Biochemist: The target is a TerB family tellurite resistance protein from Cellulophaga, or possibly one domain of it: MIEEKDVILREVQQLTELLKVLIRKVNDFESNNEASSIEEINVKLKNHFKFSIQELSEMPTENFILVIKNWNEVHHEKMIMLLYLLITKSTETIIPIDKEALIEKTLLLITLLDEKSKTYSIERVQLKNTLQQWS

The starting binder is an antibody Fv: VH: QVQLVQSGAEVKKPGASVKVSCKASGYDFTIFDIHWVRQAPGQGLEWMGRIQPLIDRKKYAPRLQDRVTMTRDTSTSTVYMELSSLRSEDTAVYYCARLSESNRDYWGQGTTVTVSS VL: DVVMTQSPLSLPVTLGQPASISCKSSQSLLRSSGEISLNWFQQRPGQSPRRLIYEVSNRESGVPDRFSGSGSGTDFTLKISRVEAEDVGVYYCMQSFSPPPTFGQGTRLEIK

Here is the predicted structure of the unmutated complex.
């Protein structure tokens, strides 16, 4: 009873820390380590979320919504930041990433988080507006 | 059962605009893309654009992007396609369709738009 | 844009005989998942289109097994093993791999 709540909390914290590590890795991209960093991100995403960046890009919207529907809200927030950073630090010449697909997935995450959240976030509104303007 | 029901036929003069509606039922309207495809008399299918209704995100065919606008109303489960500055070559049947990589397709019945002087 | 080229554009066929329609794409349609985003649509006279085949070779529910799809790379084929009167119409290939989705020009199947 108490132990089950503790296990669930630790699992949520572990996934949160994983996402923070991935966010820092994207922030630290350099031209000579970008491909290996993206591969490490793909391996960790696949292990913990069951999709690589490319698989996420190719996932039909209806399937993605089902995947994220029951995610912890903190994991929503961190995934939004991870995807946003990947979009802004695009290195299209090294690994082709479908930026439009990632923009749509990020907008879906923001919109569903807004629907679940009881709190207003100016940062999410600004982020959503920025993403909508990117064609 | 999934249905897409479109507004009725339209006759327009060159230079006018037309707005065609497509009402969806039988599924969660917001989670599937709606595409617009038109077909001029005796011609093939031409993709015009699509809208994702949950996030209100649109993509238009480059040939049409200056004249086409797609909108949606989630409260009535309806998408709209508006084509402005009409020309005689815009005479066509306009279809809305739920096209999906993971689910079967559904098409509206088509809306005939005739552009004549 | 990915260009989809169909041949023939007109296909008269005798009832009960086979029919074959070719579709070629200007680039590979292969996804990282291994799926190939090539679809076939049928439009009967006076009707809206409907999808017959998805992902090269998978029949939609309710599509007769006389319809089959095949192909790889950039070359794809739709076959009808025995043409029936209800098969009259126009057949379109469509790629959905690279936005925007694009259609072939269409192949008009007629009974001669």
């Amino acid at each position: 009873m108490i132990e089950e709540k503790d296990v669930i909390l630790r699992e949520v914290q572990q996934l949160t820390e994983l996402l923070k590590v991935l966010i820092r890795k994207v922030n630290d991209f350099e031209s000579n380590n970008e491909a290996s960093s993206i591969e490490e991100i793909n391996v960790k995403l696949k292990n913990h979320f069951k999709f690589s960046i490319q698989e996420l890009s190719e996932m039909p919207t209806e399937n993605f919504i089902l995947v994220i529907k029951n995610w912890n809200e903190v994991h929503h927030e961190k995934m939004i930041m991870l995807l946003y950073l990947l979009i802004t630090k695009s290195t299209e010449t090294i690994i082709p990433i479908d930026k439009e697909a990632l923009i749509e997935k990020t907008l879906l995450l923001i919109t569903l988080l807004d629907e679940k959240s009881k709190t207003y976030s100016i940062e999410r509104v600004q982020l959503k507006n920025t993403l909508q303007q990117w064609s | 059962q999934v249905q897409l029901v479109q507004s009725g036929a339209e006759v327009k003069k060159p230079g006018a605009s037309v707005k065609v509606s497509c009402k969806a039922s039988g599924y969660d309207f917001t989670i599937f893309d709606i595409h617009w495809v038109r077909q001029a008399p005796g011609q093939g299918l031409e993709w015009m654009g699509r809208i994702q209704p949950l996030i209100d995100r649109k993509k238009y065919a480059p040939r049409l992007q200056d004249r086409v606008t797609m909108t949606r109303d989630t409260s009535t489960s309806t998408v709209y396609m508006e084509l402005s500055s009409l020309r005689s070559e815009d005479t066509a049947v306009y279809y809305c369709a739920r096209l999906s990589e993971s689910n079967r397709d559904y098409w509206g019945q088509g809306t005939t738009v005739t552009v004549s002087s | 844009d990915v260009v989809m080229t169909q041949s023939p554009l007109s296909l008269p066929v005798t009832l009960g005989q086979p029919a074959s329609i070719s579709c070629k794409s200007s680039q590979s349609l292969l996804r990282s998942s291994g799926e190939i985003s090539l679809n076939w649509f049928q439009q009967r006279p006076g009707q809206s289109p409907r999808r017959l085949i998805y992902e090269v070779s998978n029949r939609e529910s309710g599509v007769p097994d006389r319809f089959s799809g095949s192909g790889s790379g950039t070359d794809f084929t739709l076959k009808i093993s025995r043409v029936e009167a209800e098969d009259v119409g126009v057949y379109y290939c469509m790629q959905s791999f690279s936005p925007p989705p694009t259609f072939g020009q269409g192949t008009r199947l007629e009974i001669k």

What does its site look like?

Structural biologist: It is mostly helical, with acidic residues such as E58, E62, E100 and E104 alongside the nonpolar I65, L107, L108 and L112. Target residues carry no prefix, while H: and L: mark the heavy and light chains, each numbered sequentially. Every structure and outcome here comes from prediction, not measurement.

Biochemist: The first round pairs H:R50Q with H:S102A. What happens?

Structural biologist: H:R50, in CDR-H2, forms salt bridges with E100 and E104, while H:S102, in CDR-H3, touches P60 and hydrogen-bonds to E62. The pair scores far below the start. No reliable pose emerges, and although losing partners for the glutamates may explain it, neither swap can be singled out.

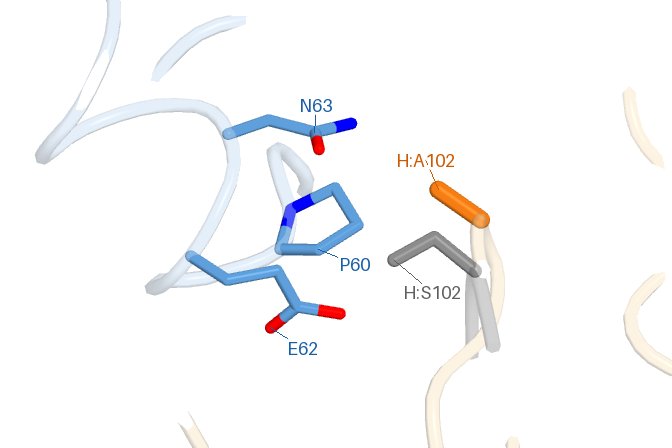
H:S102A beside P60, E62 and N63, with the old side chain gray, the new one orange and target residues blue. In every panel, a dashed line is a polar contact in that particular model; the text counts only contacts that most of the models share.

Biochemist: What about H:R50N alone, replacing that salt-bridging arginine?

Structural biologist: It is predicted to weaken binding. Asparagine makes no consistent contact, H:R57 shifts its salt bridge from E100 to E104, and nearby hydrogen bonds disappear. This acidic patch probably needs arginine's reach and charge.

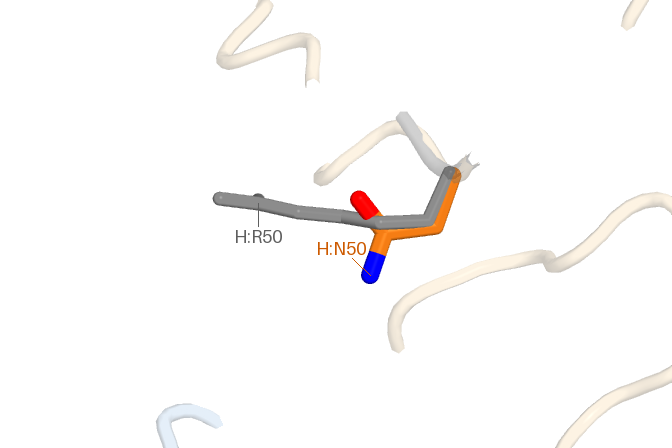
H:R50N, with the old binder laid onto the new pose and no target residue close enough to draw.

Biochemist: And H:I31D with H:L54R?

Structural biologist: H:I31, in CDR-H1, rests against E62 and I65, and H:L54, in CDR-H2, against T111 and L112. This pair scores above the start and becomes the working design. Aspartate keeps the I65 contact, while arginine keeps leucine's contacts and adds a salt bridge to E115. Its long hydrocarbon stem and charged tip seem to suit this mixed surface, though the round cannot divide the credit.

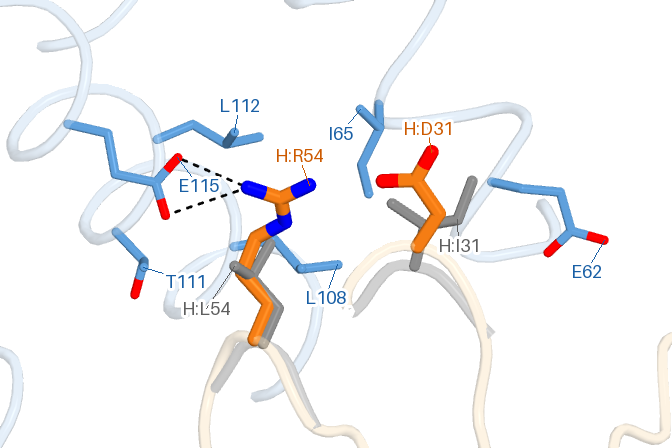
H:L54R and H:I31D with E62, I65, L108, T111, L112 and E115.

Biochemist: From there, how do H:F32Y and H:I55L fare?

Structural biologist: H:F32, in CDR-H1, leans on E62. H:I55, in CDR-H2, nestles among E104, L107 and L108, and its backbone hydrogen-bonds to Q132. The calculation strongly disfavors the pair and cannot place the antibody with confidence. Leucine's different branching or tyrosine's hydroxyl might fit poorly.

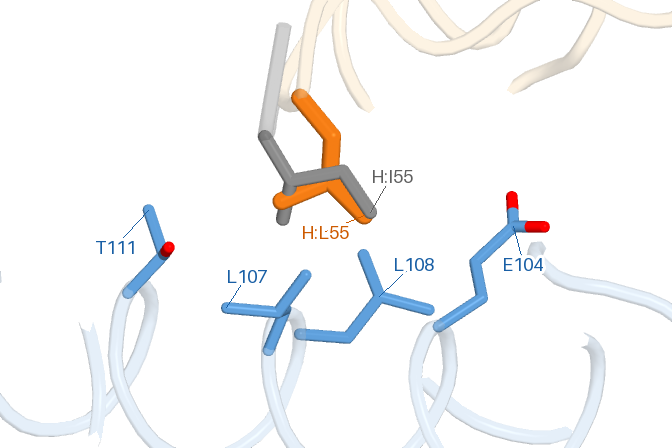
H:I55L among E104, L107, L108 and T111.

Biochemist: What does H:S100H do?

Structural biologist: This CDR-H3 serine hydrogen-bonds to E62. With histidine, the antibody is less likely to bind, by the model. The ring touches E62 without that bond, and despite some new contacts elsewhere, H:R57 loses its bonds to the L131 and Q132 backbones. A small hydroxyl probably fits better here.

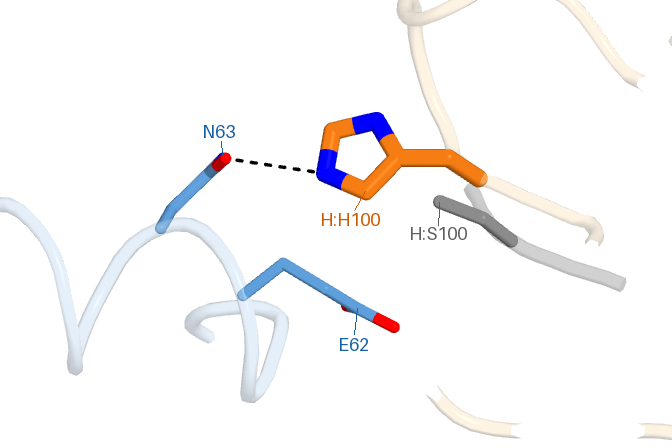
H:S100H beside E62 and N63.

Biochemist: Suppose the reversion H:D31I comes with H:N103F?

Structural biologist: H:D31 touches I65, and H:N103, in CDR-H3, hydrogen-bonds to E62. The combination is predicted to be very damaging, with no dependable pose. Phenylalanine's side chain cannot supply that bond, which may contribute, but the reversion could matter too.

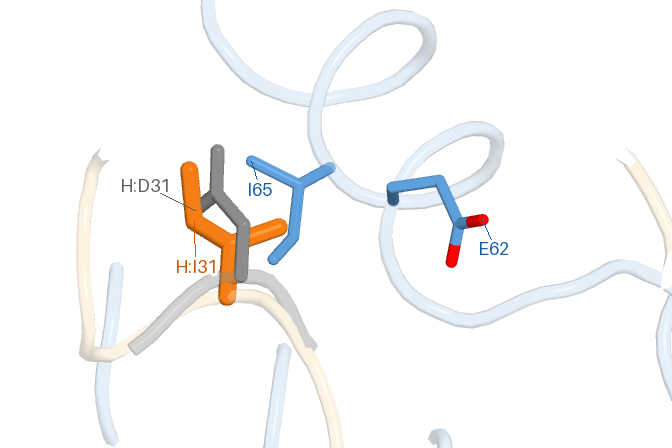
H:D31I near E62 and I65, with the variant laid onto the earlier design's pose.

Biochemist: How about H:F32W with L:S33T?

Structural biologist: H:F32 lies against E62, and L:S33, in CDR-L1, hydrogen-bonds to E58. The pair scores about level with the working design and is not kept. Tryptophan still meets E62, threonine only grazes Q54, E55 and E58, and H:D33 gains a hydrogen bond to T61. Gain and loss may cancel.

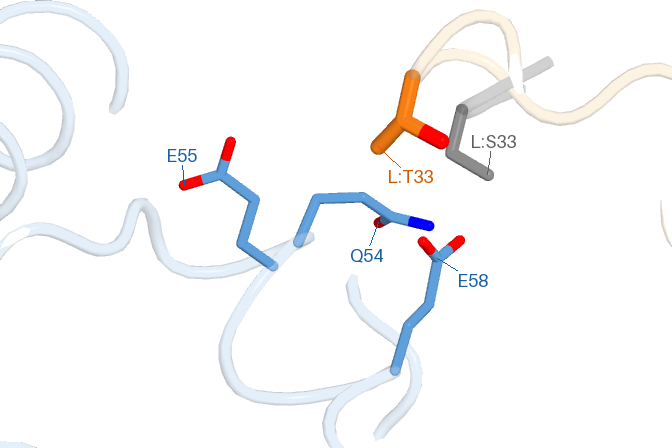
L:S33T near Q54, E55 and E58.

Biochemist: And H:E101R?

Structural biologist: This CDR-H3 glutamate just brushes P60. The swap is predicted to strengthen binding greatly and joins the working design. Arginine settles against P60 and hydrogen-bonds to the E58 backbone, while the backbones of H:D31 and E62 also bond. No salt bridge appears, but trading negative charge for positive probably helps near so acidic a surface.

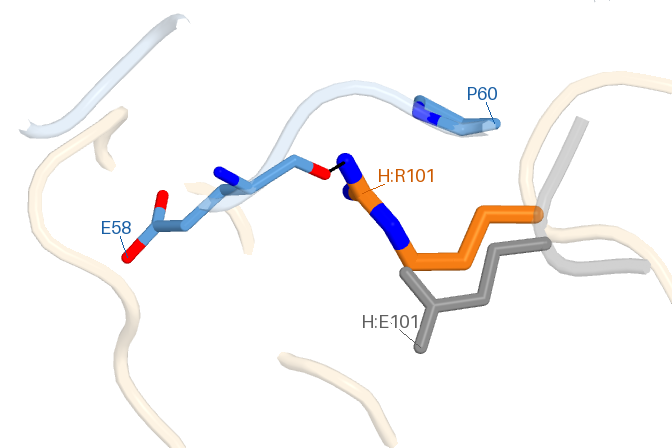
H:E101R with E58 and P60.

Biochemist: What comes of H:R57L with H:N103F?

Structural biologist: H:R57, in CDR-H2, forms a salt bridge with E100, touches E104 and hydrogen-bonds to the backbones of L131, Q132 and W134. H:N103 bonds to E62. The variant scores far below the working design. Leucine merely rests on E104, and phenylalanine on E62. H:D31 gains a salt bridge to K69, but H:D33 nears E104 and H:R54 nears K69. Lost polar bonds and like-charge repulsion could both contribute.

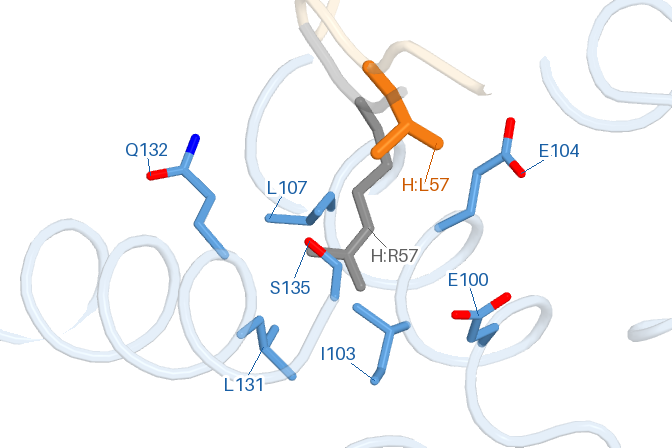
H:R57L with E100, I103, E104, L107, L131, Q132 and S135.

Biochemist: What if H:R54L restores the original leucine?

Structural biologist: H:R54 lies along L108, T111 and L112 and pairs with E115. The reversion is disfavored by the calculation. Leucine preserves the packing but loses the salt bridge, suggesting that the charge pair is what makes arginine useful here.

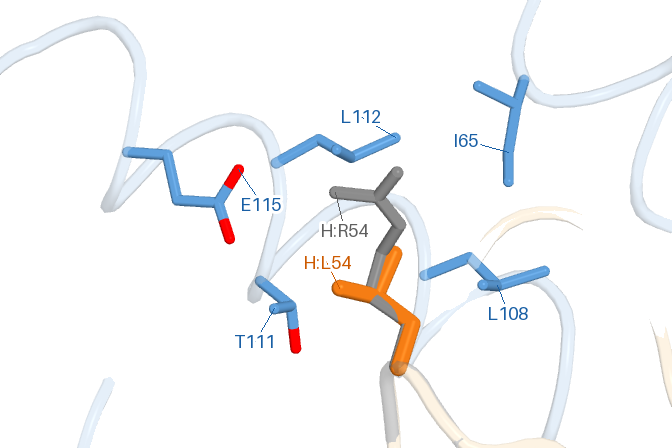
H:R54L with I65, L108, T111, L112 and E115.

Biochemist: And H:F32M together with H:R54S?

Structural biologist: The phenylalanine contacts E62, and the arginine spans L108, T111, L112 and E115. By the model, this variant is much less likely to bind, and its pose is uncertain. Serine presumably offers neither arginine's packing nor its charge, though methionine may share the blame.

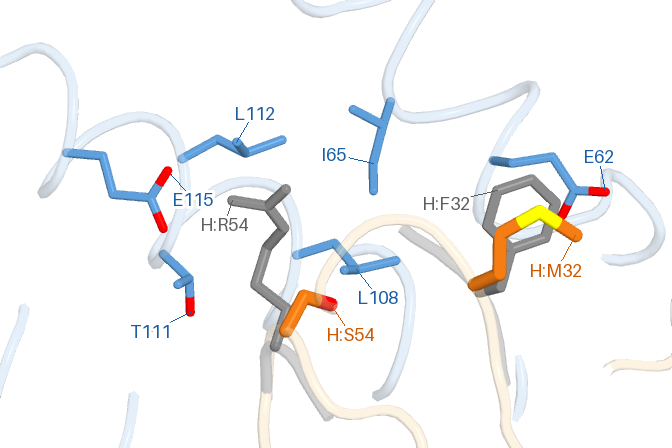
H:R54S and H:F32M near E62, I65, L108, T111, L112 and E115, with the variant laid onto the earlier design's pose.

Biochemist: How does H:Q52N do alongside H:N103F?

Structural biologist: H:Q52, in CDR-H2, sits against T61, and H:N103 bonds to E62. Together the swaps are predicted to weaken binding. H:N52 gains a hydrogen bond to T61, but H:F103 only touches E62, which also loses its bonds to H:S102 and the H:D31 backbone. That disruption seems the likelier cause.

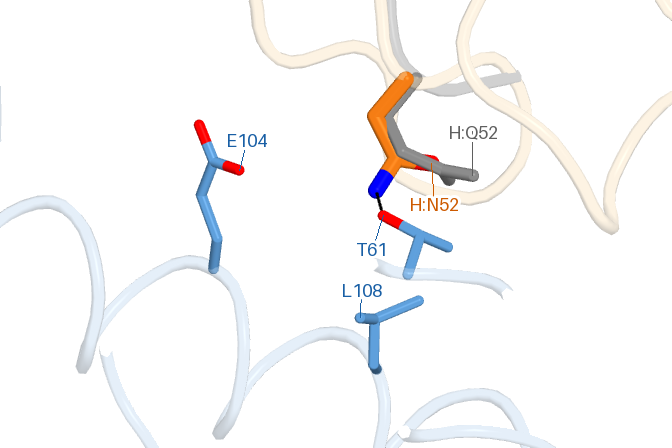
H:Q52N with T61, E104 and L108.

Biochemist: And H:Q52N alongside H:R57L?

Structural biologist: H:Q52 touches T61, while H:R57 reaches E100, E104 and the backbone near the target's end. The pair is predicted to be tolerated, with no real gain, so the working design stands. Leucine keeps only the E104 contact, but H:N52 hydrogen-bonds to E104, H:D33 bonds to T61 and H:I55 meets T111. These may compensate, or H:R57 may matter less than its contacts suggest.

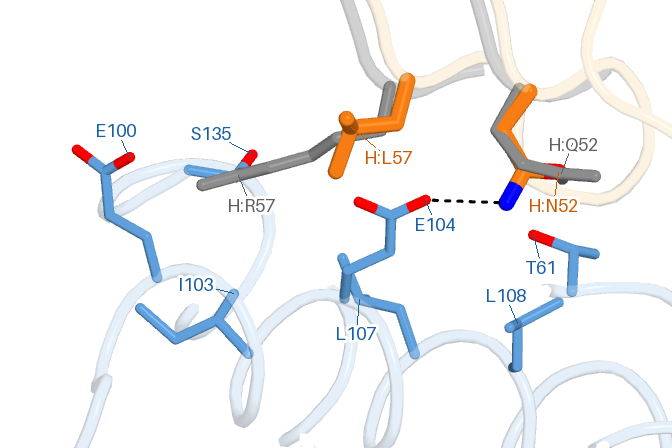
H:R57L and H:Q52N with T61, E100, I103, E104, L107, L108 and S135.

Biochemist: What about H:N103F by itself?

Structural biologist: The asparagine's amide bonds to E62. Replacing it scores below the working design. The ring lies against E62, and H:S102 loses its bond there too, so a bulky nonpolar group appears to disturb the network around that glutamate. This probably accounts for part of the decline in the pairs containing it.

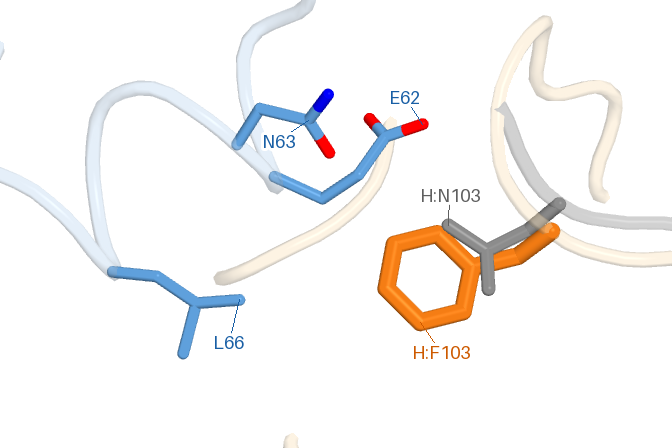
H:N103F beside E62, N63 and L66.

Biochemist: And H:K59T with L:R31T?

Structural biologist: H:K59, in CDR-H2, hardly reaches E100, and L:R31, in CDR-L1, rests on E58. The pair is heavily disfavored by the calculation, with no trustworthy pose. Such modest contacts do not explain the drop, though removing positive charge near glutamates might.

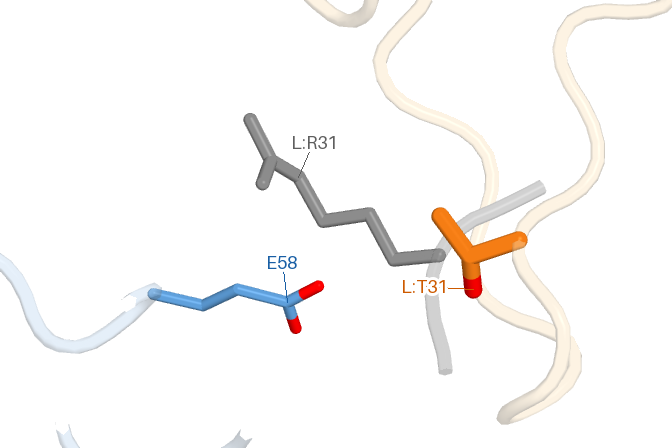
L:R31T near E58, with the variant laid onto the earlier design's pose.

Biochemist: Which design comes out best overall?

Structural biologist: The one carrying H:I31D, H:L54R and H:E101R, which scores far above the start and has a confidently predicted interface: VH: QVQLVQSGAEVKKPGASVKVSCKASGYDFTDFDIHWVRQAPGQGLEWMGRIQPRIDRKKYAPRLQDRVTMTRDTSTSTVYMELSSLRSEDTAVYYCARLSRSNRDYWGQGTTVTVSS VL: DVVMTQSPLSLPVTLGQPASISCKSSQSLLRSSGEISLNWFQQRPGQSPRRLIYEVSNRESGVPDRFSGSGSGTDFTLKISRVEAEDVGVYYCMQSFSPPPTFGQGTRLEIK

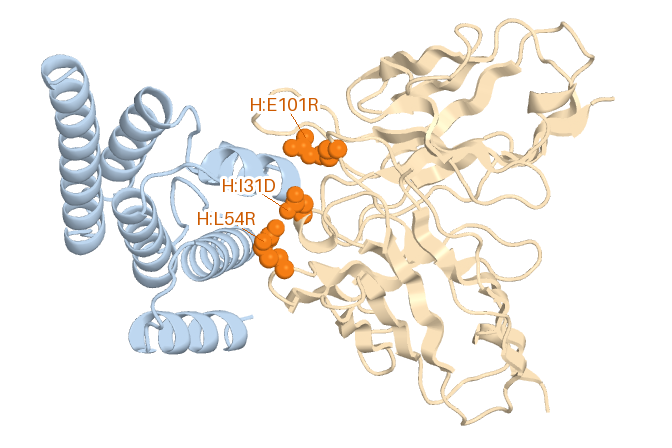
The final complex, with the target pale blue, the binder pale orange and the side chains that differ from the start as orange spheres.

Biochemist: So what does this target want from a binder?

Structural biologist: The predictions favor long, positive side chains facing its acidic surface: H:R50 at E104, H:R54 lying across L108, T111 and L112 to reach E115, and H:R101 by E58 and P60. Around E62 they favor small hydrogen-bond donors, H:S100 and H:N103, with H:S102 in the same network. H:I55 and an aromatic residue at H:32 supply packing, though the evidence there comes only from paired swaps. H:R57 appears replaceable, at least alongside H:Q52N. The predictions argue against bulky rings at H:100 or H:103, shorter neutral residues at H:50 or H:54, a negative charge at H:101, and removing H:K59 and L:R31 together.